Student: The target is V-type ATP synthase subunit H from unclassified Candidatus Bathyarchaeota: MSKEIEELMKIVEQEKVAETTIEQARRNAEETIKTAKEKANKTIMEAKSVDSKKSQHEINKESEEKKRRLQEEHKRKLDSLNKCVETNLEQAVKKIIENVMKVTI

The starting minibinder is: SSPKEELIQTFALLVVAAISTFLKAGLLTPDKTEEVIDANVETFGEYFGDGFDEESFEELRERMNDGVAEILS

Computed backbone of the complex, before any changes:
């Protein structure tokens, strides 16, 4: 009688503690992600604002056009990476939490 | 630093933060943290693997290991 009730109460208590702790961990992770997203976006915006050095001498237009093409390619790669992060980061964070939960007590 | 480096640093920080949270809650024991790190290096490859080389994955793992070592020290 009391042994079966004790086992059921243990299971219920463990589930309640786990749910509360997981939800708290989820909220903490979401806050960390928000901060990390803000920091990453600020850094990316600052990198995008870095001016290319101006060549004062018309050494050759071919070199300047090559620099321009490289800068455009760099911008496209940055935009692609940003979209990948926006698309996948939330799912990846959920998976991070799931990976921790797989080995919890 | 580059956007790829920022992603590596951010992801490692998120993993370490999750590990720290579950350690503090008593839901994760220190002997299991390496297993969590291994799983999350794989997760990074799953979601962001294109464009990252082996050196990047080594840096990711090292950052996670360093962060966990700091927590456990």
């Amino acid at each position: 009688m009391s042994k079966e009730i004790e086992e059921l109460m243990k299971i219920v208590e463990q589930e309640k503690v786990a749910e509360t702790t997981i939800e708290q961990a989820r909220r903490n992770a979401e806050e960390t992600i928000k901060t990390a997203k803000e920091k990453a976006n600020k850094t990316i915006m600052e990198a995008k604002s870095v001016d290319s050095k101006k060549s004062q001498h018309e050494i050759n237009k071919e070199s300047e056009e090559k620099k321009r093409r490289l800068q455009e390619e760099h911008k496209r790669k940055l935009d692609s990476l940003n979209k990948c992060v926006e698309t996948n980061l939330e799912q990846a964070v959920k998976k991070i939490i799931e990976n921790v939960m797989k080995v919890t007590i | 630093s580059s956007p790829k480096e920022e992603l590596i640093q951010t992801f490692a920080l998120l993993v370490v933060a999750a590990i720290s949270t579950f350690l503090k809650a008593g839901l994760l024991t220190p002997d299991k943290t390496e297993e969590v790190i291994d799983a999350n290096v794989e997760t990074f490859g799953e979601y962001f693997g294109d464009g990252f080389d082996e050196e990047s994955f080594e840096e990711l793992r090292e950052r996670m290991n360093d962060g966990v070592a700091e927590i456990l020290s």

Tutor: All structures and binding outcomes here are predictions from modeled target–binder complexes, not measurements.

Student: What happens with Y47→F and G51→H, in the binder's second helix?

Tutor: This mutant is a far better predicted binder and becomes the parent. F47 still lies against target N88, Q91, A92 and K95, though a backbone hydrogen bond to N88 goes. Where glycine had no steady contact, H51 meets target S80, L81 and C84, hydrogen-bonding to S80. Binder F48 also gains target V85, while binder T29 loses target I105. The added surface at 51 plausibly helps, but neither mutation is tested alone.

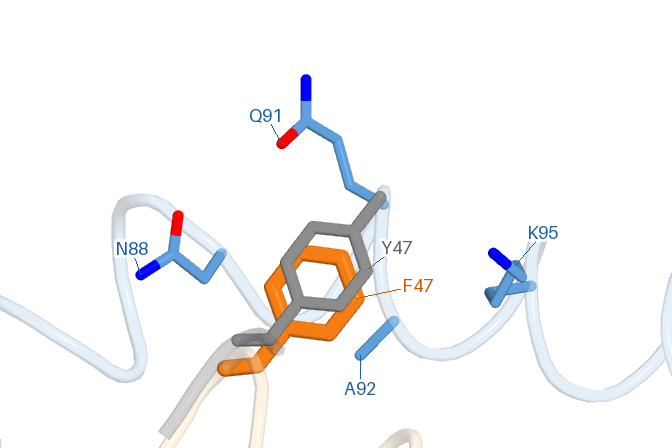
Y47→F beside target N88, Q91, A92 and K95, with the old side chain gray, the new one orange and target residues blue. Only one of the repeated predictions is pictured each time, with dashes for its possible hydrogen bonds; some don't hold up in repeat predictions, and the text doesn't count them.

Student: What about K32→R and D50→E, in the same helix?

Tutor: Predicted binding is about the same, so the parent stays. Both swaps preserve charge: arginine touches target V103 as lysine did, and position 50 still has no steady partner.

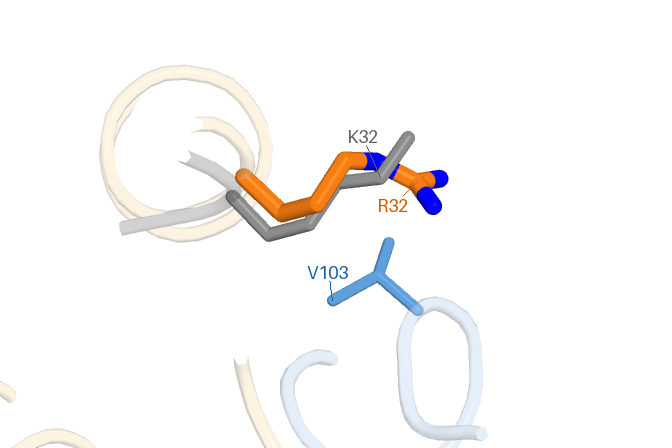
K32→R beside target V103.

Student: And K4→M in the first helix, with F52→Y in a loop?

Tutor: That is a poorer predicted binder. Either residue at 4 only grazes target L81, and tyrosine loosens the contact F52 had with it. Its hydroxyl may suit that nonpolar spot less well. New first-helix contacts with target Q14, A18 and A25 apparently don't compensate.

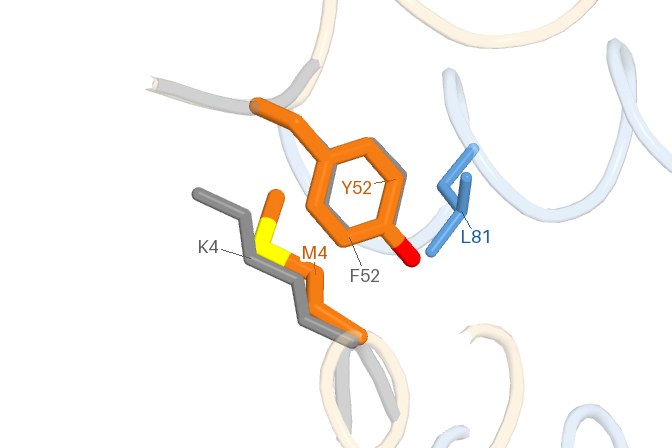
F52→Y and K4→M with target L81.

Student: Suppose K32→R comes with N65→Q, in the third helix?

Tutor: The mutant is a comparable predicted binder and isn't kept. R32 again rests on target V103, now joined by binder V36, while neither amide at 65 steadily reaches the target.

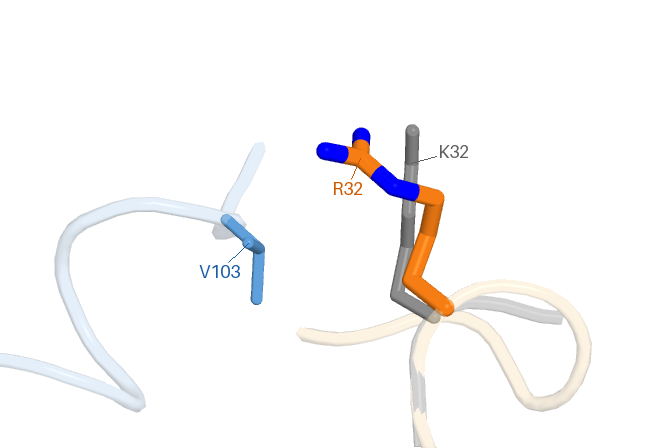
K32→R next to target V103.

Student: How do V36→D and N40→L fare in the second helix?

Tutor: They give a far poorer predicted binder, with no reliable placement on the target. In the parent, V36 touches target V100, while N40 sits against target I96 and hydrogen-bonds to target N99. Aspartate would bring charge to a nonpolar patch, and leucine's side chain cannot hydrogen-bond, so either could be responsible.

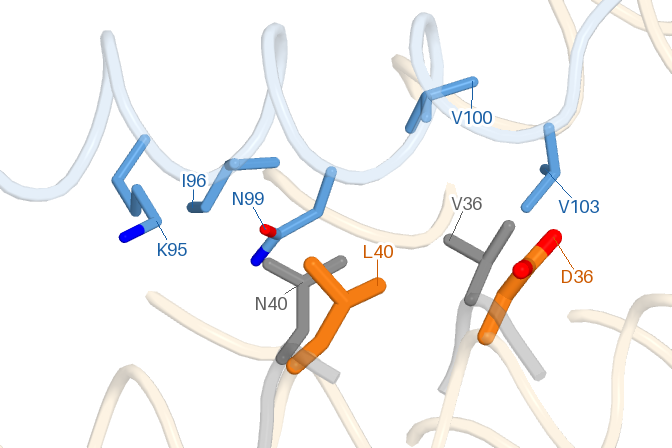
N40→L and V36→D overlaid on the parent's pose, near target I96, N99 and V100.

Student: What of V36→I with F52→N?

Tutor: This one is a poorer predicted binder. Isoleucine keeps target V100 and adds V103, but the small, polar N52 lets go of target L81. That loss seems the likelier cause.

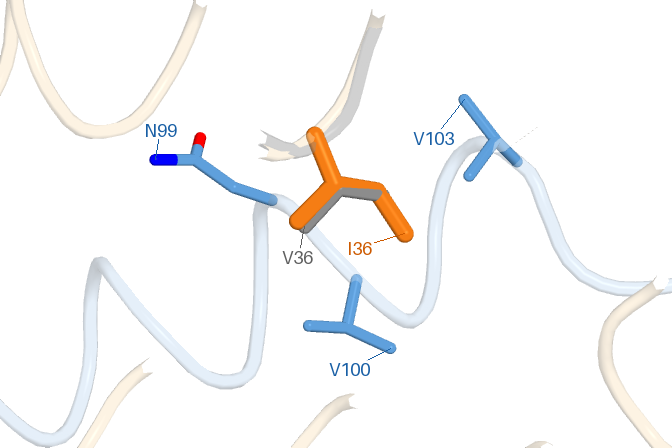
V36→I with target N99, V100 and V103.

Student: And N40→S with F47→G?

Tutor: The result is a much poorer predicted binder whose pose is uncertain. Serine may be too short to reach target N99. Glycine removes the ring that covered target N88, Q91, A92 and K95, and it tends to destabilize helices.

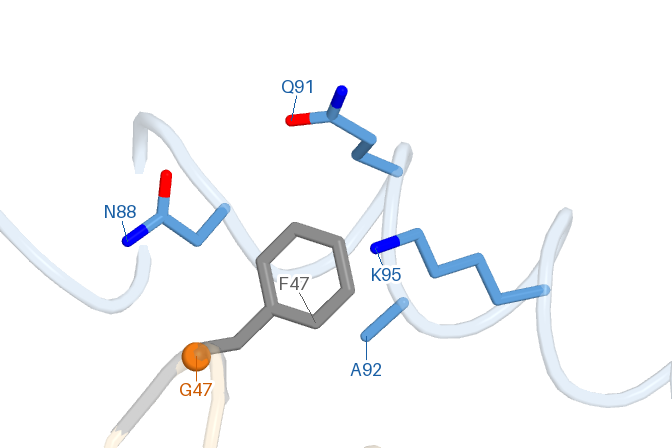
F47→G with target N88, Q91, A92 and K95.

Student: What do L7→Y and F22→L do in the first helix?

Tutor: They make a far poorer predicted binder, and the pose moves. Y7 retains leucine's contact with target V85. F22 spanned target V100, M101 and T104, whereas L22 reaches only V100. Losing that broad ring may matter, although the tyrosine could contribute too.

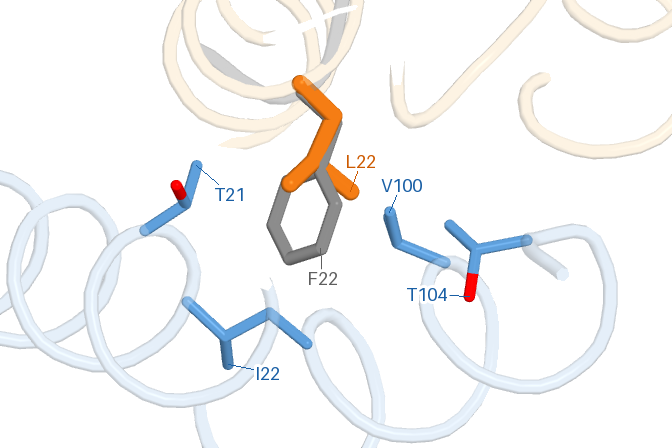
F22→L among target T21, I22, V100 and T104.

Student: How about L27→D in the first loop, with A39→N in the second helix?

Tutor: It is neither a better nor a poorer predicted binder, so the parent stands. D27 keeps the contact with target T104 and the backbone hydrogen bond to target I105, despite the like charge of target E4 nearby. N39 touches target N99 as alanine did. These contacts seem to tolerate polar replacements.

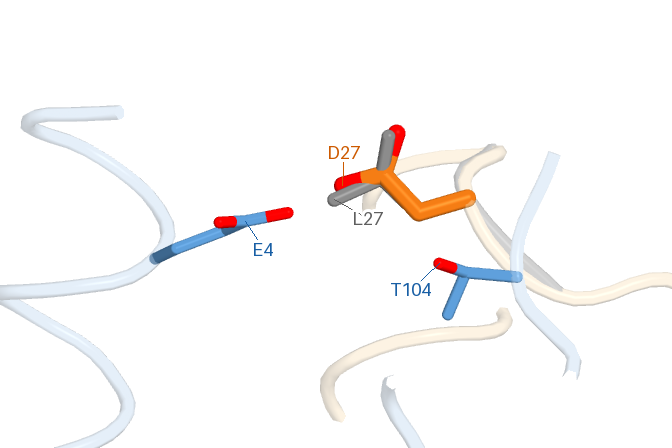
L27→D with target E4 and T104.

Student: What comes of A18→G, in the first helix, with H51→S?

Tutor: A far poorer predicted binder, which cannot be placed with confidence. A18 only brushed target I96, I97 and V100, but glycine may weaken its helix. Serine probably cannot cover target S80, L81 and C84 as histidine did.

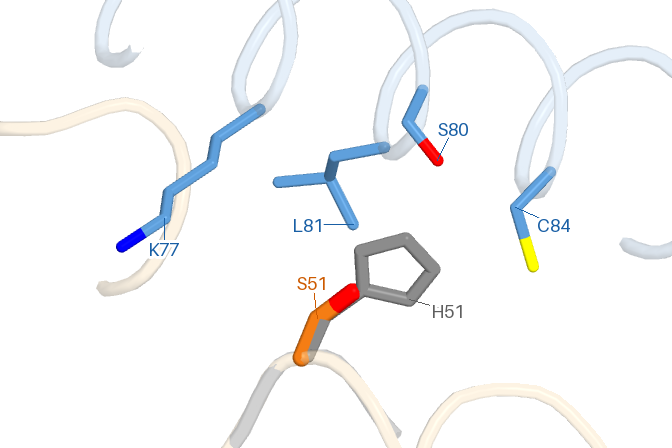
H51→S overlaid on the parent's pose, near target S80, L81 and C84.

Student: And L27→Y with F48→Y, in the second helix?

Tutor: That pair yields a much poorer predicted binder. F48 nestled among target C84, V85, L89 and A92; Y48 holds only C84 and V85, and binder F52 loses target L81. Y27 keeps target T104, but trades the bond to I105 for one to the target's Q14 backbone and a contact with V17. A hydroxyl at 48 may fit its largely nonpolar surroundings badly, though the two effects aren't separated.

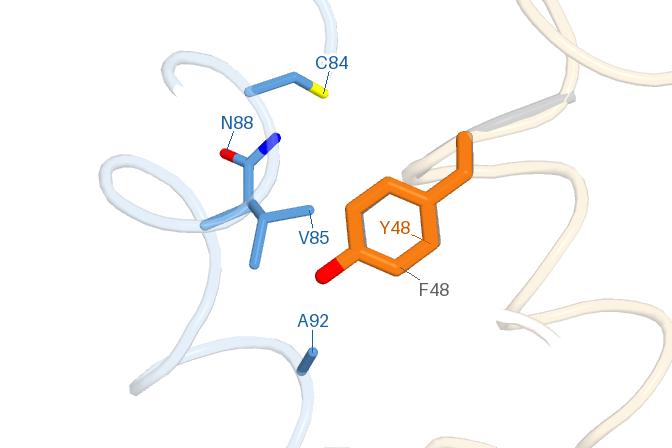
F48→Y with target C84, V85, N88 and A92.

Student: What about N40→H with F47→Q?

Tutor: The mutant is a far poorer predicted binder, without a trustworthy pose. Histidine may not reproduce asparagine's hydrogen-bond geometry at target N99, and flexible, polar glutamine lacks the flat face that F47 laid against target Q91 and A92.

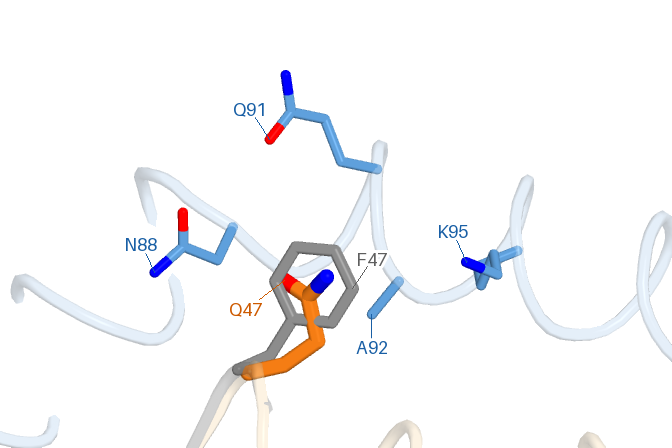
F47→Q overlaid on the parent's pose, near target N88, Q91, A92 and K95.

Student: How do L7→F and L13→N fare in the first helix?

Tutor: Together they make a better predicted binder, which becomes the parent. F7 keeps target V85 and extends to L89, while position 13 has no steady target contact before or after. Wider nonpolar coverage is the natural explanation, but an indirect effect of N13 remains possible.

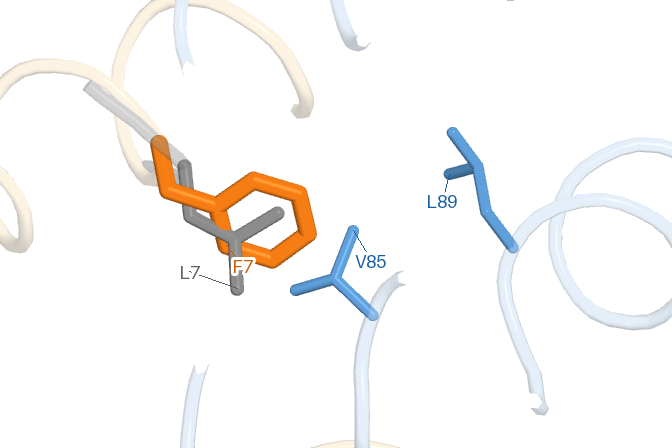
L7→F beside target V85 and L89.

Student: From that parent, what about F11→I, in the first helix, with F52→W?

Tutor: This is a far poorer predicted binder. F11 rested on target I96, which isoleucine hardly reaches. W52 still meets target L81, but the binder shifts: its F48 loses target C84 and V85, and its P3 loses target L78, despite gains at target V93 and V103. Less bulk at 11 or more at 52 could upset the fit.

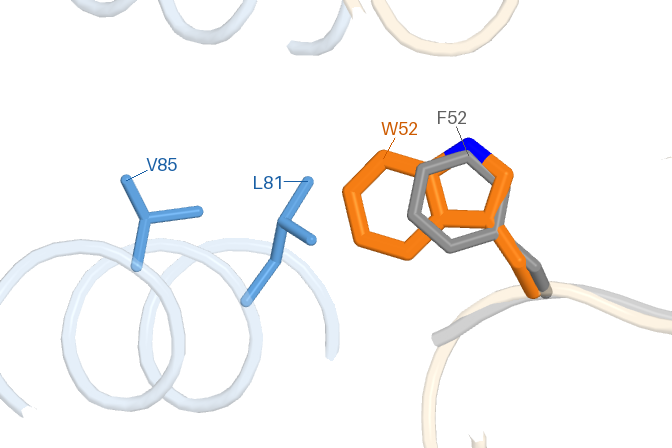
F52→W with target L81 and V85.

Student: And F11→V with H51→I?

Tutor: Again the predicted binder is far poorer, with a displaced pose. V11 only skims target I96, I51 keeps target S80 and C84 but drops L81, and binder F48 loses target V85. Both mutants that shrink F11 shift, suggesting that its ring helps seat the binder, though neither isolates it.

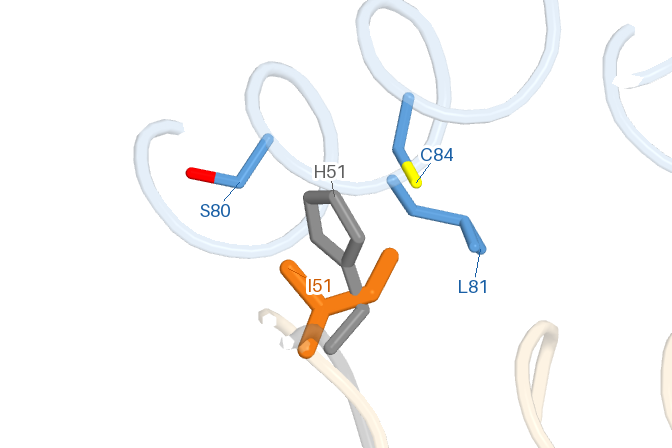
H51→I with target S80, L81 and C84.

Student: What do E6→V, in the first helix, and H51→R give?

Tutor: A poorer predicted binder, so the parent is retained. Binder position 6 exchanges target T32 for A36. R51 touches target L81 and C84 and hydrogen-bonds to S80, where this parent's histidine simply rests against it. These contacts don't clearly explain the decline.

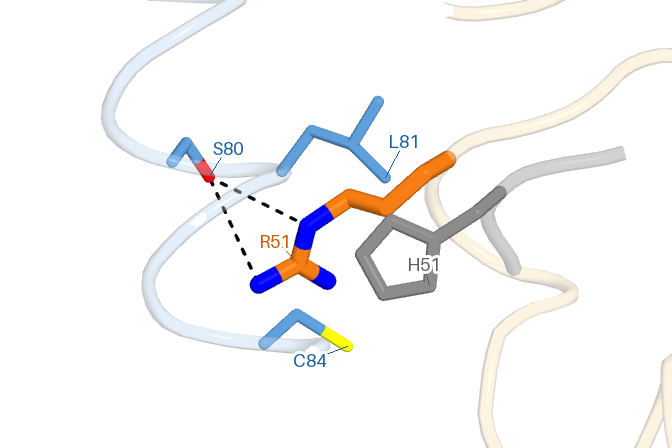
H51→R with target S80, L81 and C84.

Student: Which design comes out best overall?

Tutor: The one carrying L7→F, L13→N, Y47→F and G51→H, a far better predicted binder than the start, with a confidently modeled interface: SSPKEEFIQTFANLVVAAISTFLKAGLLTPDKTEEVIDANVETFGEFFGDHFDEESFEELRERMNDGVAEILS

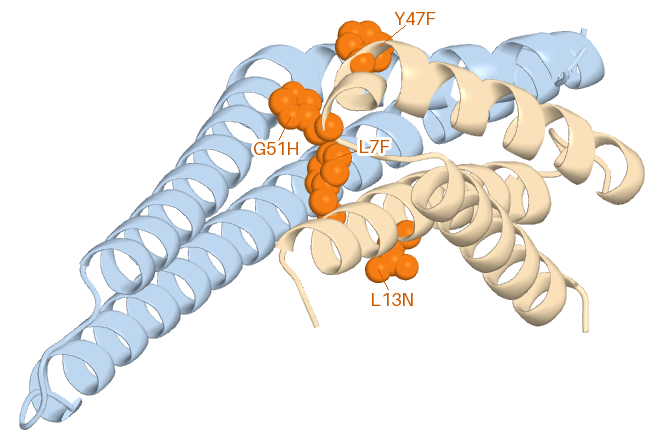
The final complex, with the target pale blue, the binder pale orange and side chains that differ from the start as orange spheres.

Student: So what does this target want from a binder?

Tutor: The predictions favor aromatic side chains along the target's nonpolar helical face: binder F52 on target L81, F7 on V85 and L89, F48 between C84 and A92, F47 around Q91 and A92, F11 on I96, and F22 on V100 and M101. They also favor histidine at binder 51, covering target S80, L81 and C84, a nonpolar residue at 36 against target V100, and asparagine at 40, which joins binder T43 in hydrogen-bonding to target N99.

Binder positions 32, 39, 50 and 65 appear to accept the swaps tried, as does 27 with aspartate. The predictions argue against shrinking the rings at 11, 22 and 47, adding hydroxyls to those at 7, 48 and 52, putting charge at 36, replacing N40, H51 or F52, and introducing glycine into helices. Because the mutations come in pairs, each single-position preference remains an inference.